Client: The target is the UPF0310 protein FH748_06585 from Balneolaceae, possibly just one domain of it, and the binder is a 91-residue minibinder.

Target: MNYWIIVASKDHMQDAKAGGFCQACHGKRWPLAKMNTGDGILFYSSKEKFSSGKSYQKFTAIGFVEDRVVYQPKINSDFNPYRRDIDFLDCEEVKIHPLLKKLHFVDNVNKWGYKLMNGFLEIDKHDFELIKSKMLTVH

Starting binder: QSVLVTLAKGIDFEKVAKHMSPEKVELLREILGDNGGEKEHEFKDSDSLNAFFARLQDLSEFFVVKQKDDNTYELNLTEDFKAEIEADENQ

Structure prediction before any mutation:
């Protein structure tokens, strides 16, 4: 089982969650083709809206890759993103800052943003379970 | 200790801008500077560095960041964007 972070604005993540799918790297196939059925997916949102510069910096969704291969819906002649279906969990949002010192993928807390800038990365089980534990905490 | 973010060799602002929407070109100018972008960006604190990376996320369809050493990062074109530019030049 592998574990992944997809970076998307919160509004784009909400559209994906409503549709039961994920997209990565602006609709590319190659990130989704690396995923296996049952892999863990985290969504990280650096901003609230795609068109806005307002900072958000939170993990906003979590789920698992469903048993369906990568597909490409025909939306229109200019936009045909690749998708993978996700079983989304009910969750709370979690700020990244309190977790920075505990996350293995953050090799330097002063330079934590560069891996997330690229929009898609693999993480280890420790990091996935740590973030998941914070997102699934019940009041 | 300062951190450098450099542009990869072969990134030409005028060439790259031809393949970006006006909105994205304006964002690129704001991030990298007016005259085709500076080749190096120096950061002396973590907040400014990570704010710079967060702003670059809006351009992640065009650029990717690679770590060169402990204190140096390089901004490169994405493979898809590079292929798009090359395809246009061959017409």
């Amino acid at each position: 089982m592998n574990y992944w972070i997809i970076v998307a604005s919160k509004d784009h993540m909400q559209d994906a969650k409503a549709g039961g799918f994920c997209q990565a790297c602006h609709g590319k196939r190659w990130p989704l083709a690396k995923m296996n059925t049952g892999d863990g997916i985290l969504f990280y949102s650096s901003k609230e809206k795609f068109s806005s510069g307002k900072s958000y910096q939170k993990f906003t969704a979590i789920g698992f890759v469903e048993d369906r291969v990568v597909y490409q819906p025909k939306i229109n002649s200019d936009f045909n993103p690749y998708r993978r279906d996700i079983d989304f969990l009910d969750c709370e949002e979690v700020k990244i800052h309190p977790l920075l010192k505990k996350l293995h993928f953050v090799d330097n807390v002063n330079k934590w943003g560069y891996k997330l800038m690229n929009g898609f990365l693999e993480i280890d089980k420790h990091d996935f379970e740590l973030i998941k534990s914070k997102m699934l905490t019940v009041h | 200790q300062s951190v450098l973010v450099t542009l990869a060799k072969g990134i030409d602002f005028e060439k790259v801008a031809k393949h970006m929407s006006p909105e994205k070109v304006e964002l690129l100018r704001e991030i990298l500077g007016d005259n085709g972008g500076e080749k190096e960006h120096e950061f002396k604190d973590s907040d400014s560095l990570n704010a710079f990376f967060a702003r670059l996320q809006d351009l992640s369809e065009f650029f990717v960041v690679k770590q060169k050493d402990d204190n140096t990062y390089e901004l490169n074109l994405t493979e898809d964007f590079k292929a798009e530019i090359e395809a246009d030049e061959n017409q």

What is the site like?

Consultant: It centers on the target's stretch from Asn110 to Gly119, which includes Lys111, Tyr114 and Met117, with His26, Lys28 and Lys47 also taking part. The binder meets it mainly through its third helix, helped by two strands. All structures and binding effects here are computed, with none measured.

Client: The first candidate is A54E, in the binder's third helix, where Ala54 has no steady target contact. What happens?

Consultant: It is predicted to strengthen binding and becomes the baseline. Glu54 hydrogen-bonds to the target's Tyr44 and Gln57 and lies against its Ser46 and Trp112. The longer side chain probably reaches polar partners that alanine cannot.

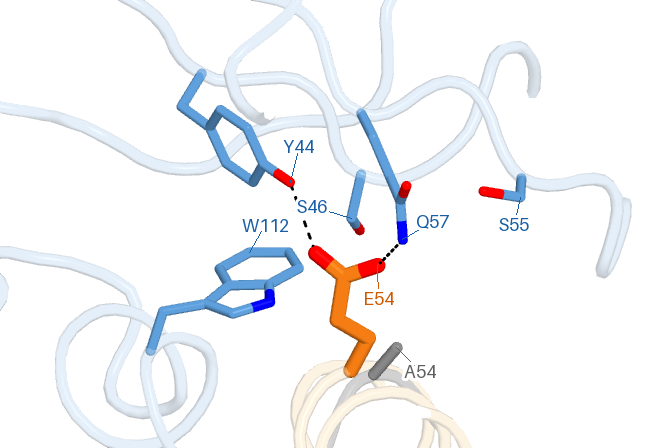
A54E near the target's Tyr44, Ser46, Gln57 and Trp112, with the old side chain gray, the new one orange and target residues blue. Here and below, any dashes link polar atoms that lie close in one sampled model; the text counts only contacts that most of the models share.

Client: What about N76H? The binder's Asn76, on the fourth strand, makes no lasting contact with the target.

Consultant: This is predicted to weaken binding, so the baseline stays. Histidine finds no partner either, and the contacts don't explain the decline.

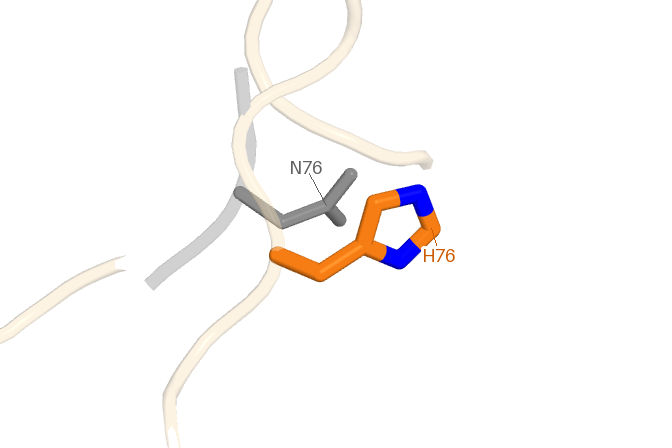
N76H, with no target residue close enough to be drawn.

Client: And R55N, in the third helix, where Arg55 has no steady hold on the target?

Consultant: The substitution is predicted to destabilize the complex and is dropped. Asn55 hydrogen-bonds to the target's Lys47, but the binder's Glu54 loses its bond to Tyr44, and Glu61 its backbone bond to His26. Those losses may outweigh the gain.

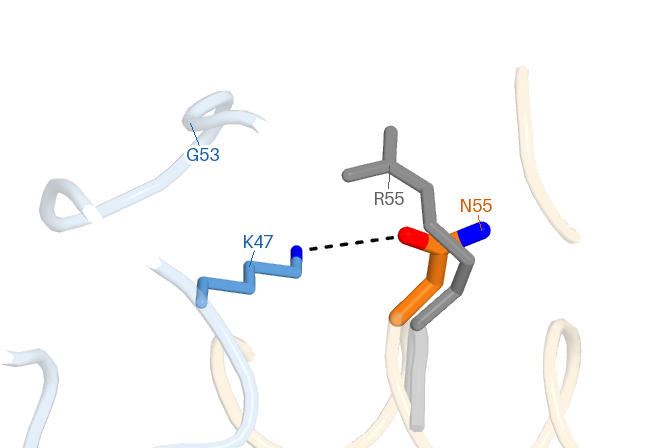
R55N beside the target's Lys47 and Gly53.

Client: In the same helix, the binder's Gln57 hydrogen-bonds to the target's Ser46 and touches Met117. How does Q57E fare?

Consultant: It is predicted to boost binding and is carried forward. Glu57 keeps both contacts, while the binder's Glu54 trades the target's Tyr44 for Ser55. A negative charge on a side chain of similar shape may suit a site bordered by lysines, though no new salt bridge appears.

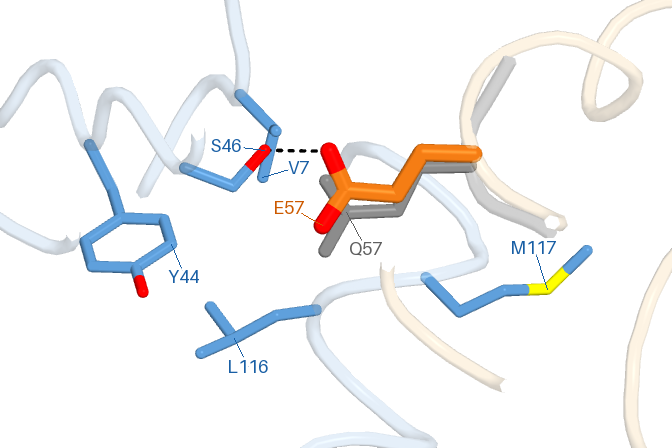
Q57E among the target's Val7, Tyr44, Ser46 and Met117.

Client: Take K39Q, Q67K and D80E together. On the binder's strands, Lys39 has no steady contact and Gln67 hydrogen-bonds to the target's Tyr114. Asp80, in the fourth helix, forms a salt bridge with the target's Lys28.

Consultant: The trio is predicted to leave binding about the same and is not kept. Gln39 stays out of contact, Lys67 bonds to Tyr114, and Glu80 retains the salt bridge. Preserving those roles may explain the result, though opposing effects could cancel.

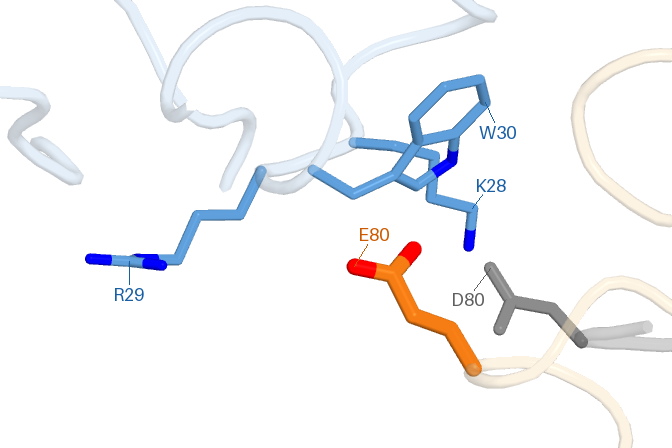
D80E near the target's Lys28, Arg29 and Trp30.

Client: What does S46D do? The binder's Ser46, in the third helix, hydrogen-bonds to the backbone of the target's Asn110.

Consultant: It is predicted to diminish binding, so serine stays. Asp46 still touches Asn110 but loses the bond. A likely reason is that serine's hydroxyl can donate a hydrogen bond to a backbone carbonyl, which a carboxylate cannot.

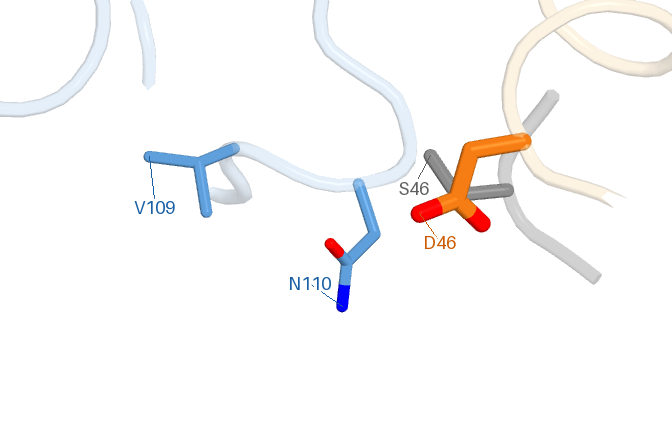
S46D beside the target's Val109 and Asn110.

Client: Further along that helix, Asp58 forms a salt bridge with the target's Lys47. What comes of D58W?

Consultant: This candidate is predicted to weaken binding and is set aside. Trp58 rests against Lys47, and the binder's Glu54 and Glu57 lose their bonds to the target's Ser55 and Ser46. Ring contact seems a poor replacement for the charge pairing.

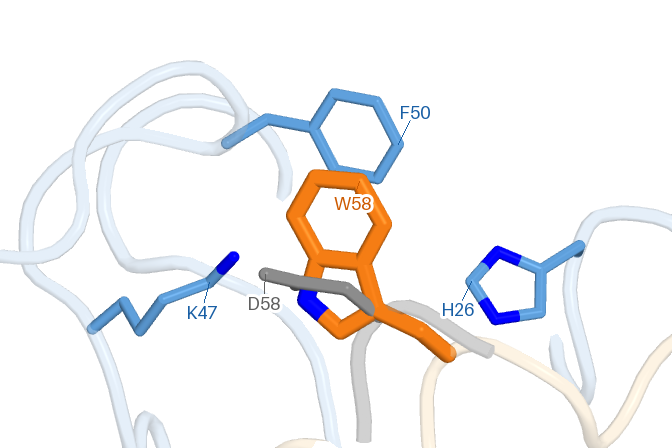
D58W near the target's His26, Lys47 and Phe50.

Client: How about E54H? The binder's Glu54 now touches the target's Ser46 and hydrogen-bonds to its Ser55 and Gln57.

Consultant: Histidine is predicted to destabilize the complex, so Glu54 remains. His54 keeps the Ser46 contact but makes neither bond, probably because its rigid ring cannot put polar atoms where a flexible chain does.

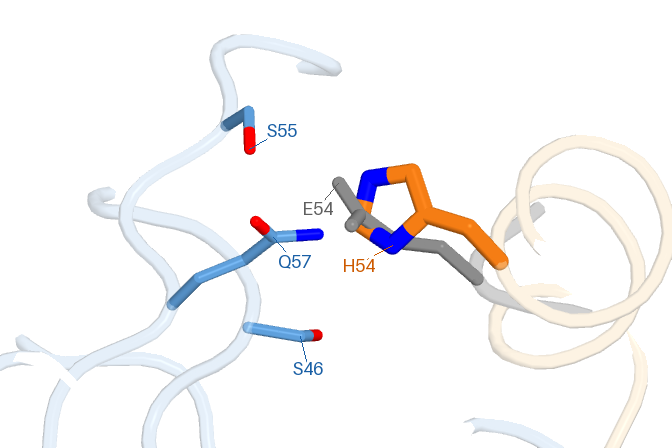
E54H among the target's Ser46, Ser55 and Gln57.

Client: And E54Q, replacing that same glutamate with its bonds to Ser55 and Gln57?

Consultant: Glutamine is predicted to stabilize the complex, giving a new baseline. Gln54 keeps those bonds and adds one to the backbone of the target's Ser46. It has glutamate's reach, and its amide can donate as well as accept, which plausibly allows the extra bond.

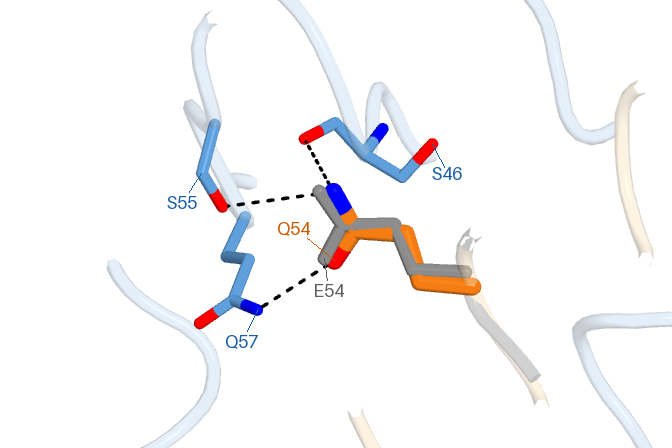
E54Q with the target's Ser46, Ser55 and Gln57.

Client: What does S46D do on this baseline, where the binder's Ser46 still bonds to the target's Asn110 backbone?

Consultant: Here it is predicted to weaken binding greatly and is discarded. Asp46 again touches Asn110 without bonding, and the binder's Gln54 loses its bonds to the target's Ser46 and Ser55. A new salt bridge from the binder's Asp70 to Lys111 apparently cannot make up for this.

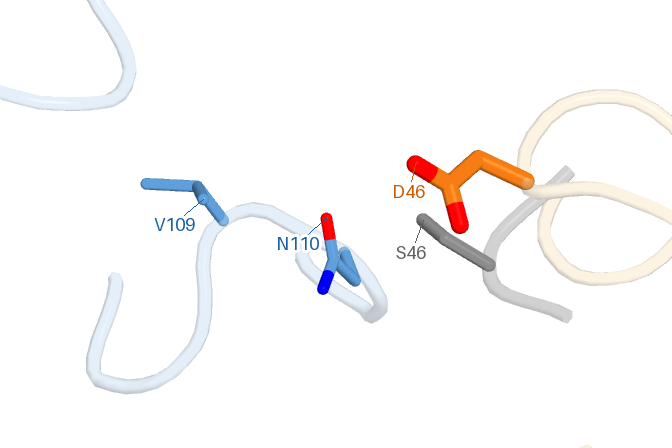
S46D next to the target's Val109 and Asn110.

Client: Consider Q54N, D70A and N71R. The binder's Gln54 bonds to the target's Ser46, Ser55 and Gln57. In a binder loop, Asn71 and the backbone of Asp70 bond to the target's Lys111.

Consultant: The combination is predicted to destabilize the complex severely, and the baseline stands. No reliable binding arrangement emerges, so there are no new contacts to read. Asparagine may be too short, or arginine may repel Lys111, but no single substitution can be blamed.

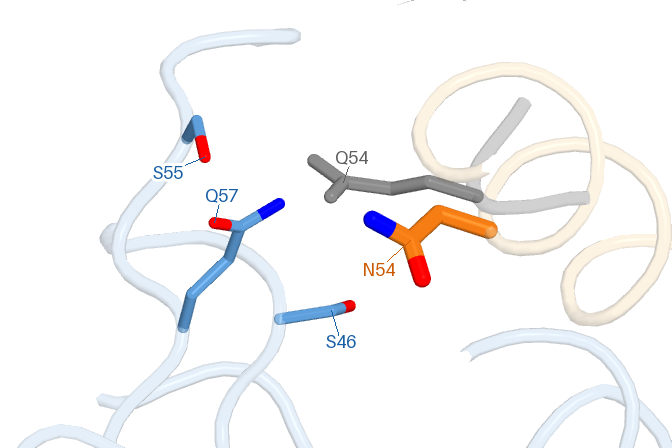
Q54N near the target's Ser46, Ser55 and Gln57.

Client: The binder's Leu56, in the third helix, lies against the target's Met117. What is the effect of L56R?

Consultant: It is predicted to diminish binding sharply, so leucine stays. Arg56 still reaches Met117, but the binder's Ser46 and Gln54 lose bonds to the target's backbone. A charged group probably fits badly against methionine and may unsettle the helix's placement.

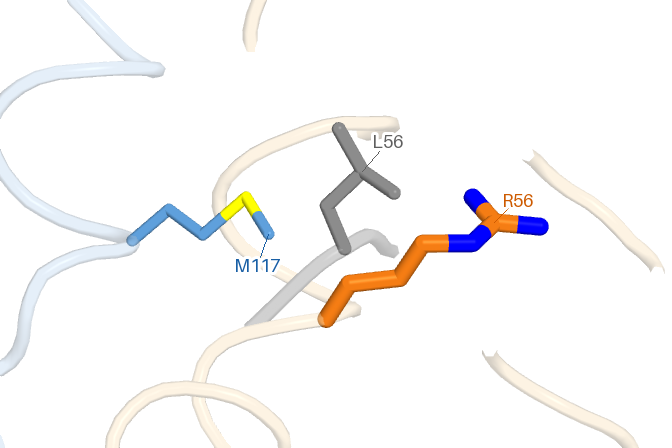
L56R beside the target's Met117.

Client: And Y73F? Tyr73, on the binder's fourth strand, nestles against the target's Lys111 and Tyr114.

Consultant: Removing the hydroxyl is predicted to weaken binding considerably, and the candidate is dropped. Phe73 touches Tyr114 and Met117 but leaves Lys111, while the binder's Val64 and Val65 lose contact with Asn118 and Tyr114, respectively. The hydroxyl may help position the ring, although it has no steady hydrogen bond to the target in this baseline.

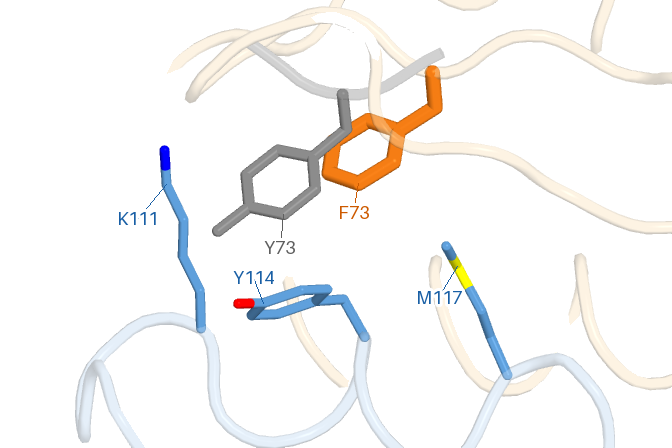
Y73F among the target's Lys111, Tyr114 and Met117.

Client: What about Q54Y, replacing the glutamine that bonds to the target's Ser46, Ser55 and Gln57?

Consultant: Tyrosine is predicted to destabilize the complex badly and is not adopted. The binder has no dependable placement on the target. As with histidine, a ring seems ill suited to this polar spot, and a larger one may crowd it.

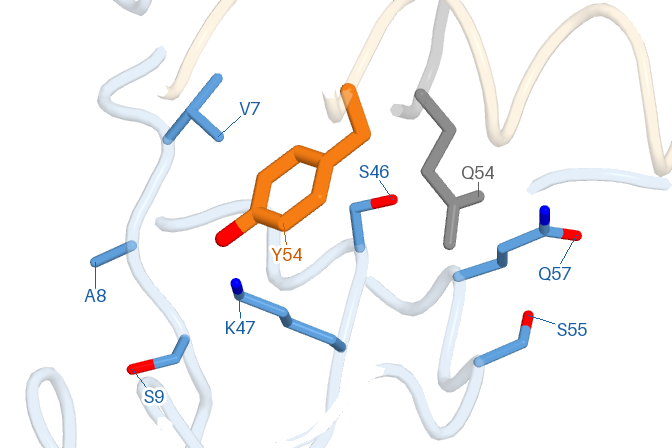
Q54Y near the target's Val7, Ser46, Lys47, Ser55 and Gln57.

Client: The binder's Glu57 bonds to the target's Ser46 and touches Met117. How does E57H do?

Consultant: It is predicted to diminish binding substantially, so glutamate remains. His57 contacts Val7 and Met117 and bonds to the Met117 backbone, but both it and the binder's Gln54 are left without bonds to the target's Ser46. The ring may disturb this polar network, and the negative charge is gone too.

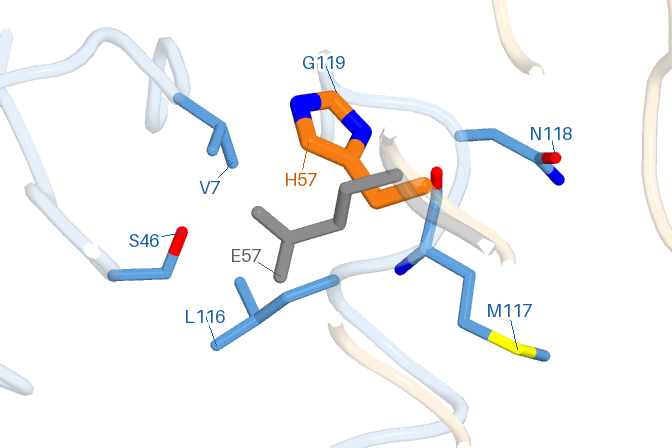
E57H among the target's Val7, Ser46, Met117 and Gly119.

Client: Suppose Q54E, V64L and F81T come together. The binder's Gln54 bonds to the target's Ser46, Ser55 and Gln57. Val64, on the third strand, touches the target's Asn118, and Phe81, in the fourth helix, has no steady contact.

Consultant: Together they are predicted to strengthen binding and become the baseline. Glu54 bonds to the target's Tyr44 and Gln57, Leu64 reaches Trp30 as well as Asn118, and Thr81 stays out of contact. The binder's Glu57 exchanges its Ser46 bond for a backbone bond to His26. Leucine's added nonpolar contact is a plausible contributor, especially as glutamine outdid glutamate earlier, but the credit cannot be divided.

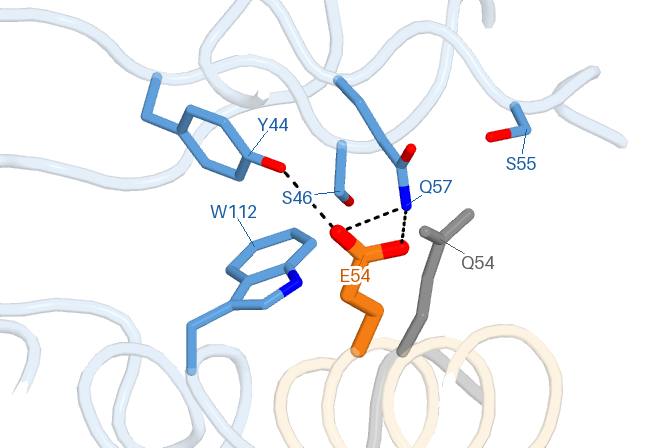
Q54E with the target's Tyr44, Ser46, Gln57 and Trp112.

Client: What about E57Y, D58L and Y73W? The binder's Glu57 touches the target's Val7, Met117 and Gly119, with backbone bonds to His26 and Met117. Asp58 pairs with Lys47, and Tyr73 now bonds to Lys111 while touching Tyr114 and Met117.

Consultant: This set is predicted to weaken binding drastically and is left behind. No trustworthy complex emerges. Added bulk and the removal of acidic groups could both matter, but their effects cannot be separated.

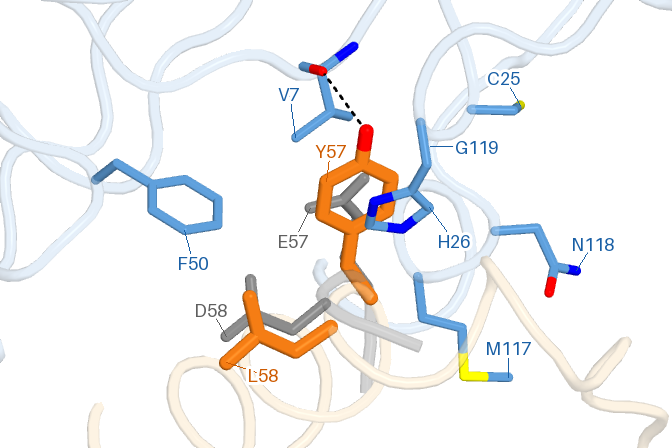
E57Y and D58L near the target's Val7, Cys25, His26, Phe50 and Met117.

Client: Which design comes out best overall?

Consultant: The one carrying A54E, Q57E, V64L and F81T relative to the start. It is predicted to stabilize the complex far more than the starting binder does, and its interface is modelled with confidence.

Final binder: QSVLVTLAKGIDFEKVAKHMSPEKVELLREILGDNGGEKEHEFKDSDSLNAFFERLEDLSEFFLVKQKDDNTYELNLTEDTKAEIEADENQ

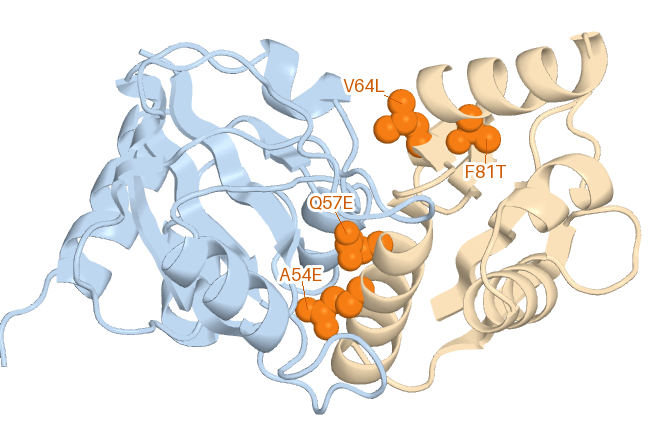
The whole final complex, with the target pale blue, the binder pale orange and side chains that differ from the start as orange spheres.

Client: So what does this target want from a binder?

Consultant: The predictions favor a nonpolar center with well-fitted polar groups around it. The binder's Phe53, Leu56, Val65 and Tyr73 cover the target's Tyr114 and Met117 between them, while Ser46 and Asn50 bond to the backbone around Asn110. Of these, Phe53, Val65 and Asn50 are supported by contacts alone.

Binder position 54 favors a long, flexible polar side chain, glutamine or glutamate. Position 57 favors glutamate, and 58 an acid facing the target's Lys47. Leucine at 64 reaches the target's Trp30, though its separate benefit is unknown.

The predictions argue against rings at 54, 57 and 58, aspartate at 46, arginine at 56 and removing the hydroxyl at 73. Asparagine at 55 and histidine at 76 also fare worse, so even positions without steady contacts need care.